Biochemist: The target is an SCP domain-containing protein from Actinomycetes: MNSQRSKAGCRAVRANSALQTAAQRHSADMAAKDYFSHTSKDGRTFADRIRAAGYRGSTIGENIAAGQSTASAVMRSWMASSGHRANILNCSFTALGVGHATGGSYGHYWTQDFGG

The starting antibody Fv is: VH: EVQLLESGGGLVQPGGSLRLSCAASGFPVSSDRMSWVRQAPGKGLEWVSSISPGNGRTYYADSVKGRFTISRDNSKNTLYLQMNSLRAEDTAVYYCARIVLSFHSNPTNQPVWGQGTTVTVSS VL: QAVLTQPASLSASPGASASLTCTLRSGISVYDNIIYWYQQKPGSPPQYLLRYNDDDHKQQGSGVPSRFSGSKDASANAGILLISGLQSEDEADYYCMIIESSRDVFGGGTKLTVL

Modelled complex:
Amino acid sequence: MNSQRSKAGCRAVRANSALQTAAQRHSADMAAKDYFSHTSKDGRTFADRIRAAGYRGSTIGENIAAGQSTASAVMRSWMASSGHRANILNCSFTALGVGHATGGSYGHYWTQDFGG
Amino acid sequence: EVQLLESGGGLVQPGGSLRLSCAASGFPVSSDRMSWVRQAPGKGLEWVSSISPGNGRTYYADSVKGRFTISRDNSKNTLYLQMNSLRAEDTAVYYCARIVLSFHSNPTNQPVWGQGTTVTVSS
Amino acid sequence: QAVLTQPASLSASPGASASLTCTLRSGISVYDNIIYWYQQKPGSPPQYLLRYNDDDHKQQGSGVPSRFSGSKDASANAGILLISGLQSEDEADYYCMIIESSRDVFGGGTKLTVL
Repeated sequence: MNSQRSKAGCRAVRANSALQTAAQRHSADMAAKDYFSHTSKDGRTFADRIRAAGYRGSTIGENIAAGQSTASAVMRSWMASSGHRANILNCSFTALGVGHATGGSYGHYWTQDFGG
Repeated sequence: EVQLLESGGGLVQPGGSLRLSCAASGFPVSSDRMSWVRQAPGKGLEWVSSISPGNGRTYYADSVKGRFTISRDNSKNTLYLQMNSLRAEDTAVYYCARIVLSFHSNPTNQPVWGQGTTVTVSS
Repeated sequence: QAVLTQPASLSASPGASASLTCTLRSGISVYDNIIYWYQQKPGSPPQYLLRYNDDDHKQQGSGVPSRFSGSKDASANAGILLISGLQSEDEADYYCMIIESSRDVFGGGTKLTVL
């Protein structure tokens, strides 16, 4: 993550416990309830999840992925997608949380939540 | 290049057995979800069985559960379907399919089907 | 109740567009599922065309013309395969698939006739 941001001239993001909680809960929910979406099955958006976990920043973003078994594989996939790469290389973000869960039809579910 | 080649089909009597093979090239057979899908003459595609990447957890259609066993041999890069207690309704072309679960940048990381092998169950 | 429903047949003229639907049954949301699309010509195995979840989670199959595209129709709870600029070689059977409860689930297929 921060290696790619450094190449783009962005400051490193720092781990944030609220974003980590939101990201992990979403990955676990997708695996347990067998779905793949930025919107939870109960209708909550990623912004709702981040705020519910206690994050108060207004500049936020989210990347999700399913199927990749390692962090390095998921990072390669996100960097190859223009929408996902834009979040990773958004220099306005200063905070990050990452979630990973196993289960479901796709075996692995990943979430990155960003805050600025 | 990614390829799948099925073999082992043939004519068999009801109650008989066959083992289908699917030789994979261009990717490790353990790296992706692998499926057997069959197609009866003039009919659509019917899922038969799958094996998960990595841990090798197996799944079966209700119509074949208890009679068919999917497996793979990573050293031979080959997927298998052991078919026992065969019935007339098992008559079909059997396809091996790579089911890519994740979105990758590498264009070779996409779903691929084999050419199929024909199984005929007839008395 | 089939998990995926496709119309059995569809006809369209060369140069026109065809919109092939794959409707998920009540209780399974199209927004929760990646839709895979395959083409099958007579006497041949299925061939991968594309898969679509949203603009950030989609893949065009290698060698598949850009006139093939995927989308979703929320009001119909359906995946859509759009084929624009129809050509005679597009005449084929088209199957949708999802992975649901760890099973590959296929639609019944649509026979597209180009005339």

Structural biologist: The structures and binding effects are all computed, and only experiments could confirm them.

Biochemist: Numbering runs sequentially along each chain, with H: and L: marking the antibody's heavy and light chains and target residues unprefixed. L:S102 makes a backbone hydrogen bond to S105. Would L:S102R lose grip on the target?

Structural biologist: Yes, its predicted grip loosens sharply, and no reliable pose emerges. Arginine may be too bulky here. The starting design remains the baseline.

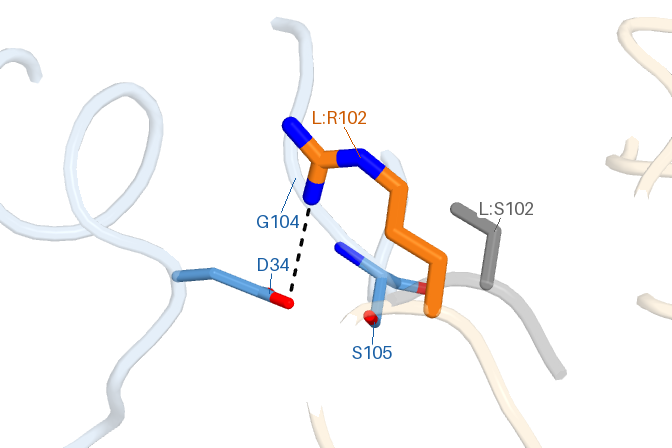
L:S102R, with the old side chain gray, the new one orange, and target residues D34, G104 and S105 blue. Each close-up shows one of several predicted models, with close polar atoms joined by dashes; only those that persist from model to model count as bonds in the text.

Biochemist: L:I34 rests against F36 and Y106. True or false: L:I34N changes binding very little.

Structural biologist: False; predicted binding deteriorates badly, and the antibody's placement becomes uncertain. A polar amide probably suits these aromatic rings poorly.

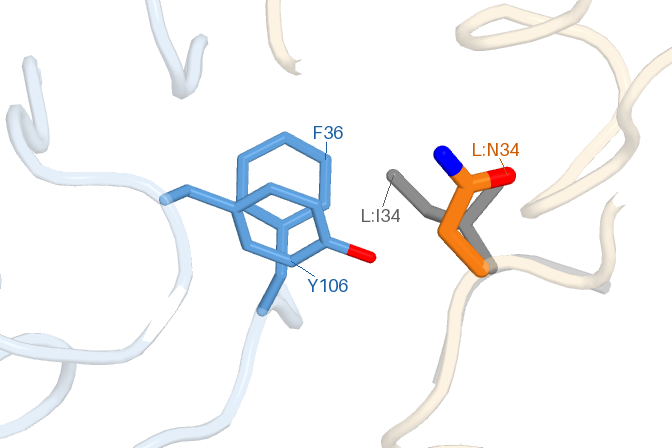
L:I34N beside target F36 and Y106.

Biochemist: H:F103 has a backbone hydrogen bond to S77. Would a candidate with H:F103Q beat the baseline?

Structural biologist: Probably not; they come out about even in the predictions, so phenylalanine stays. Glutamine contacts F36 while H:H104 settles against S77, perhaps offsetting the lost bond.

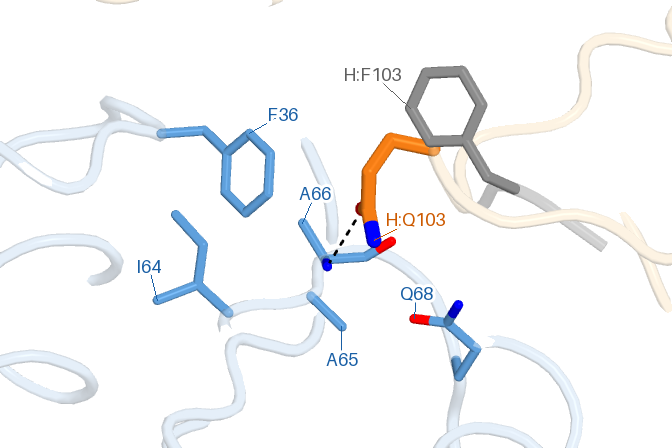
H:F103Q with target F36, I64, A66 and Q68.

Biochemist: L:E100 only grazes D34 and S105. Would L:E100P be a step backward?

Structural biologist: Yes, modelled binding worsens greatly, with no dependable pose. Proline may distort the loop that presents the neighboring backbone hydrogen bonds.

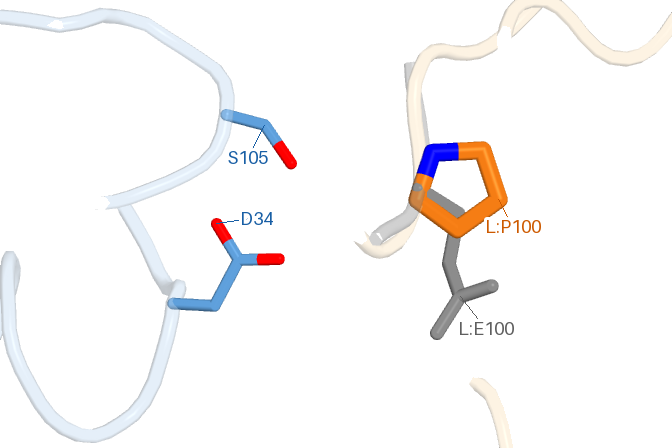
L:E100P near target D34 and S105.

Biochemist: H:S102 lies against G67 and Q68. If H:S102N were made, would it lose grip?

Structural biologist: Yes, its grip is expected to loosen greatly. No convincing complex emerges, possibly because asparagine needs more room than serine.

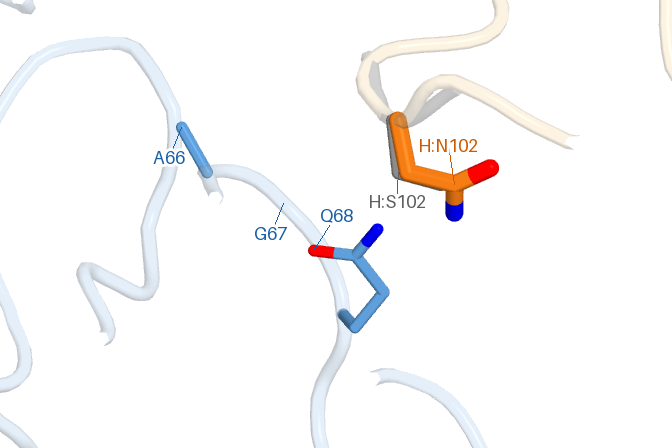
H:S102N with target A66, G67 and Q68.

Biochemist: H:H104 brushes Q68 and S77. True or false: H:H104I makes little difference.

Structural biologist: False; computed binding is far worse, and the pose is uncertain. A branched hydrocarbon may be ill suited to these polar neighbors.

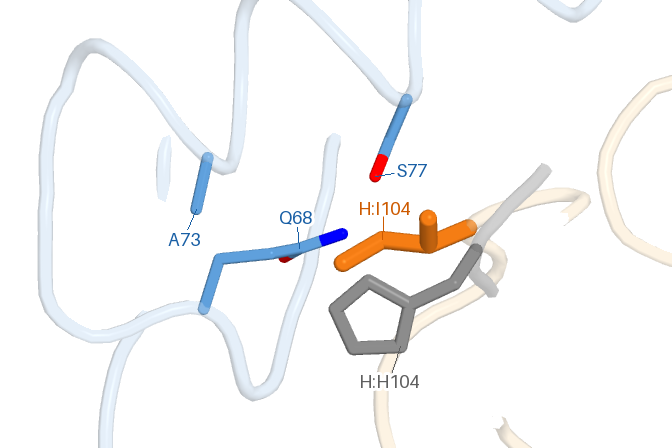
H:H104I near target Q68, A73 and S77.

Biochemist: In CDR-L3, L:S101 forms a backbone hydrogen bond to D34. Assuming L:S101K were built, would it beat the baseline?

Structural biologist: Most likely, yes; predicted binding improves, making this the new baseline. Lysine keeps that bond and adds a backbone bond to S105, which may outweigh a loss of packing between L:H57 and I64.

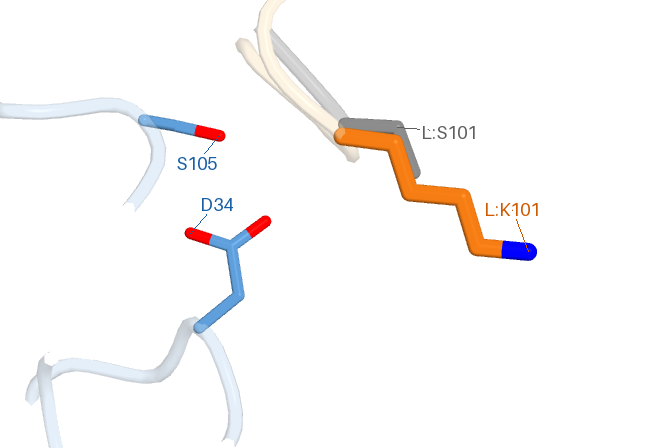
L:S101K beside target D34 and S105.

Biochemist: Back to H:H104, at the fringe of Q68 and S77. Would H:H104D be a step backward?

Structural biologist: No, a large predicted step forward, and it joins the baseline. Aspartate merely skims S77, so contacts don't explain the gain. Given isoleucine's result, a small, negatively charged group may suit this part of CDR-H3.

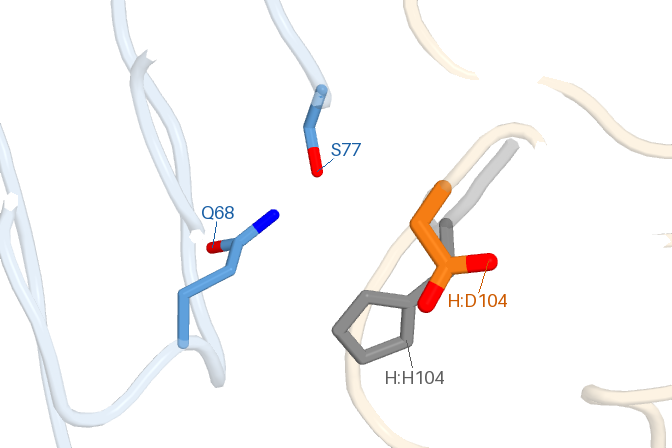
H:H104D near target Q68 and S77.

Biochemist: Would H:S102L, replacing the serine against G67 and Q68, loosen the antibody's hold?

Structural biologist: Yes, severely, according to the prediction, which yields no trustworthy pose. With both polar asparagine and nonpolar leucine faring badly, size is the likely problem.

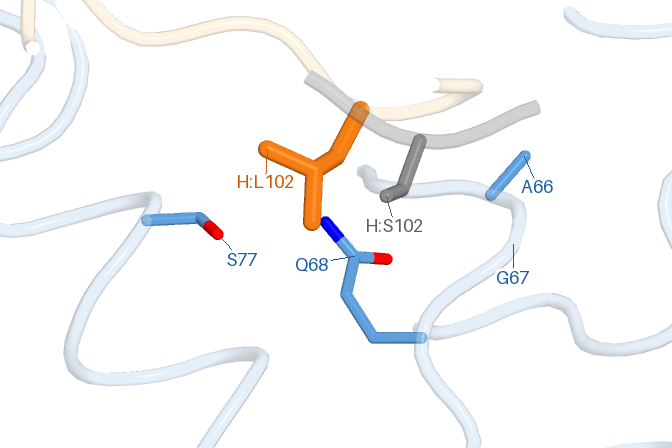
H:S102L with target A66, G67, Q68 and S77.

Biochemist: L:I99 contacts S105 and Y106. True or false: L:I99L leaves binding much as it is.

Structural biologist: False; modelled binding improves, and the mutation is kept. Leucine packs against Y106 alone. Its shape may fit the ring better, though the contacts don't establish that.

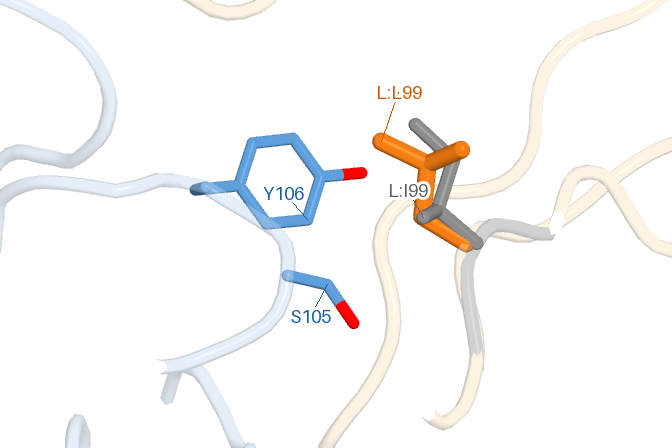
L:I99L beside target S105 and Y106.

Biochemist: L:Y31 lightly touches F36 and S37. Would a candidate carrying L:Y31G outdo the baseline?

Structural biologist: Most likely, yes; it is predicted to bind better and is carried forward. Glycine has the same faint contacts, so they offer no explanation. Perhaps it lets CDR-L1 settle more comfortably.

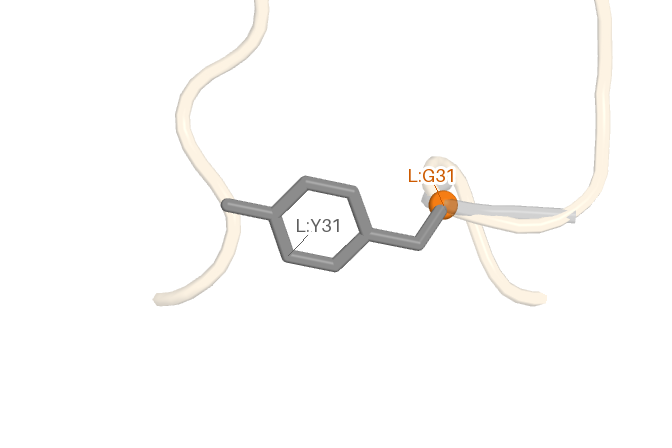
Close-up of L:Y31G, with no target residue near enough to be drawn.

Biochemist: Returning to L:I34, against F36 and Y106, would L:I34L be a setback?

Structural biologist: Yes, computed binding falls steeply, so isoleucine stays. Leucine retains Y106 but loses F36. Together with asparagine's result, this suggests the site needs isoleucine's shape as well as its hydrophobicity.

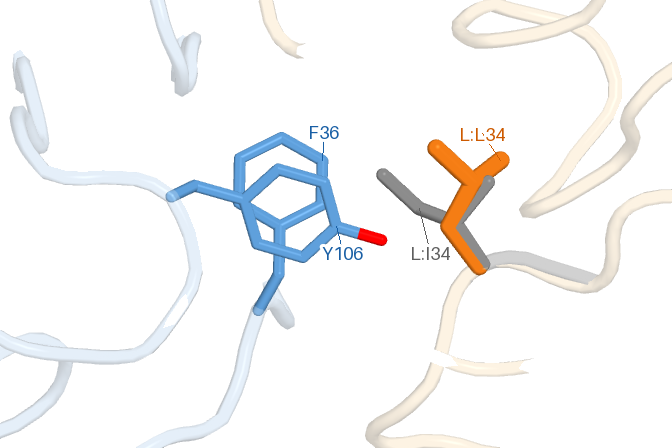
L:I34L with target F36 and Y106.

Biochemist: H:R33, in CDR-H1, has no consistent contact with the target. Would H:R33L lose grip?

Structural biologist: Yes, its predicted grip is much weaker, and the baseline stands. Leucine makes no lasting contact either, leaving the drop unexplained. Arginine might support the neighboring loops.

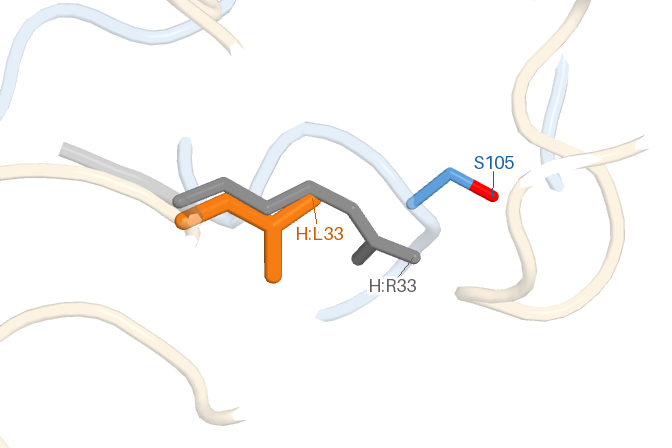
H:R33L with target S105.

Biochemist: In the current baseline, L:H57 nestles against F36, I64 and H84, hydrogen bonding to H84 and the I64 backbone. True or false: L:H57A hardly changes binding.

Structural biologist: False; modelled binding deteriorates greatly. Alanine no longer engages the target steadily. L:D56 gains hydrogen bonds to S81 and G83, but these apparently cannot replace a ring that both packs and bonds.

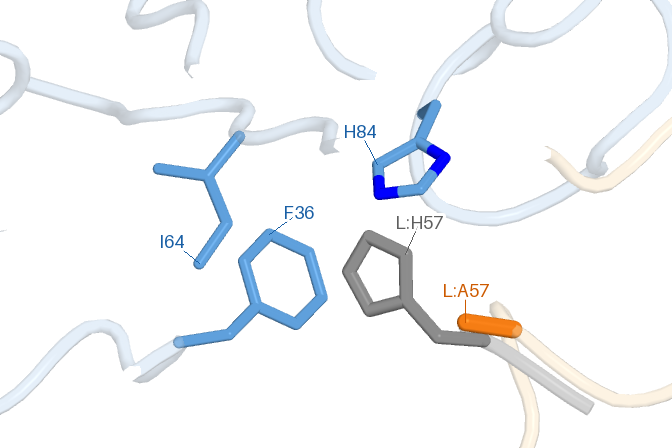
L:H57A beside target F36, I64 and H84.

Biochemist: Which candidate ranks best overall?

Structural biologist: The one with H:H104D + L:Y31G + L:I99L + L:S101K, predicted to bind far better than the start: VH: EVQLLESGGGLVQPGGSLRLSCAASGFPVSSDRMSWVRQAPGKGLEWVSSISPGNGRTYYADSVKGRFTISRDNSKNTLYLQMNSLRAEDTAVYYCARIVLSFDSNPTNQPVWGQGTTVTVSS VL: QAVLTQPASLSASPGASASLTCTLRSGISVGDNIIYWYQQKPGSPPQYLLRYNDDDHKQQGSGVPSRFSGSKDASANAGILLISGLQSEDEADYYCMILEKSRDVFGGGTKLTVL

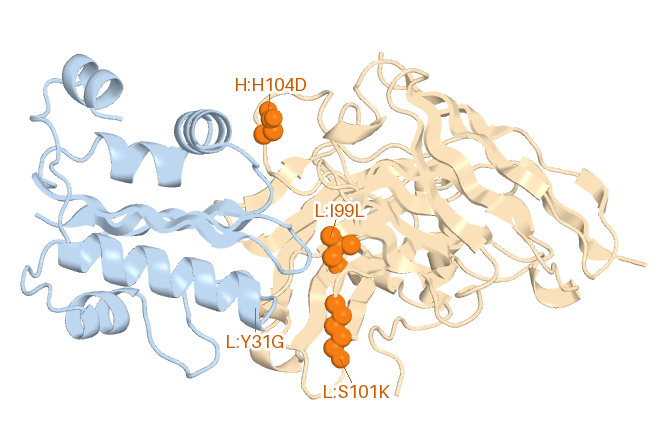
The final complex, with the target pale blue, the antibody pale orange, and side chains that differ from the start as orange spheres.

Biochemist: What does this target want from a binder?

Structural biologist: The predictions favor well-fitted hydrophobic side chains on its aromatic rings: L:I34 spanning F36 and Y106, with L:L99 and H:L101 also on Y106. L:H57 adds packing and hydrogen bonds at I64 and H84. L:D32 pairs backbones with F36 and forms a salt bridge with K41, although no mutation tests its importance.

Backbone hydrogen bonds tie L:K101 to D34 and S105, L:S102 to S105, and H:F103 to Q68 and S77, though glutamine does about as well at H:103. At the margins, the predictions prefer aspartate at H:104 and glycine at L:31.

They disfavor enlarging H:S102 or L:S102, replacing L:I34 even with leucine, and removing the L:H57 ring. They also warn against proline at L:100, isoleucine at H:104 and leucine at H:33, even though those positions make little or no contact with the target.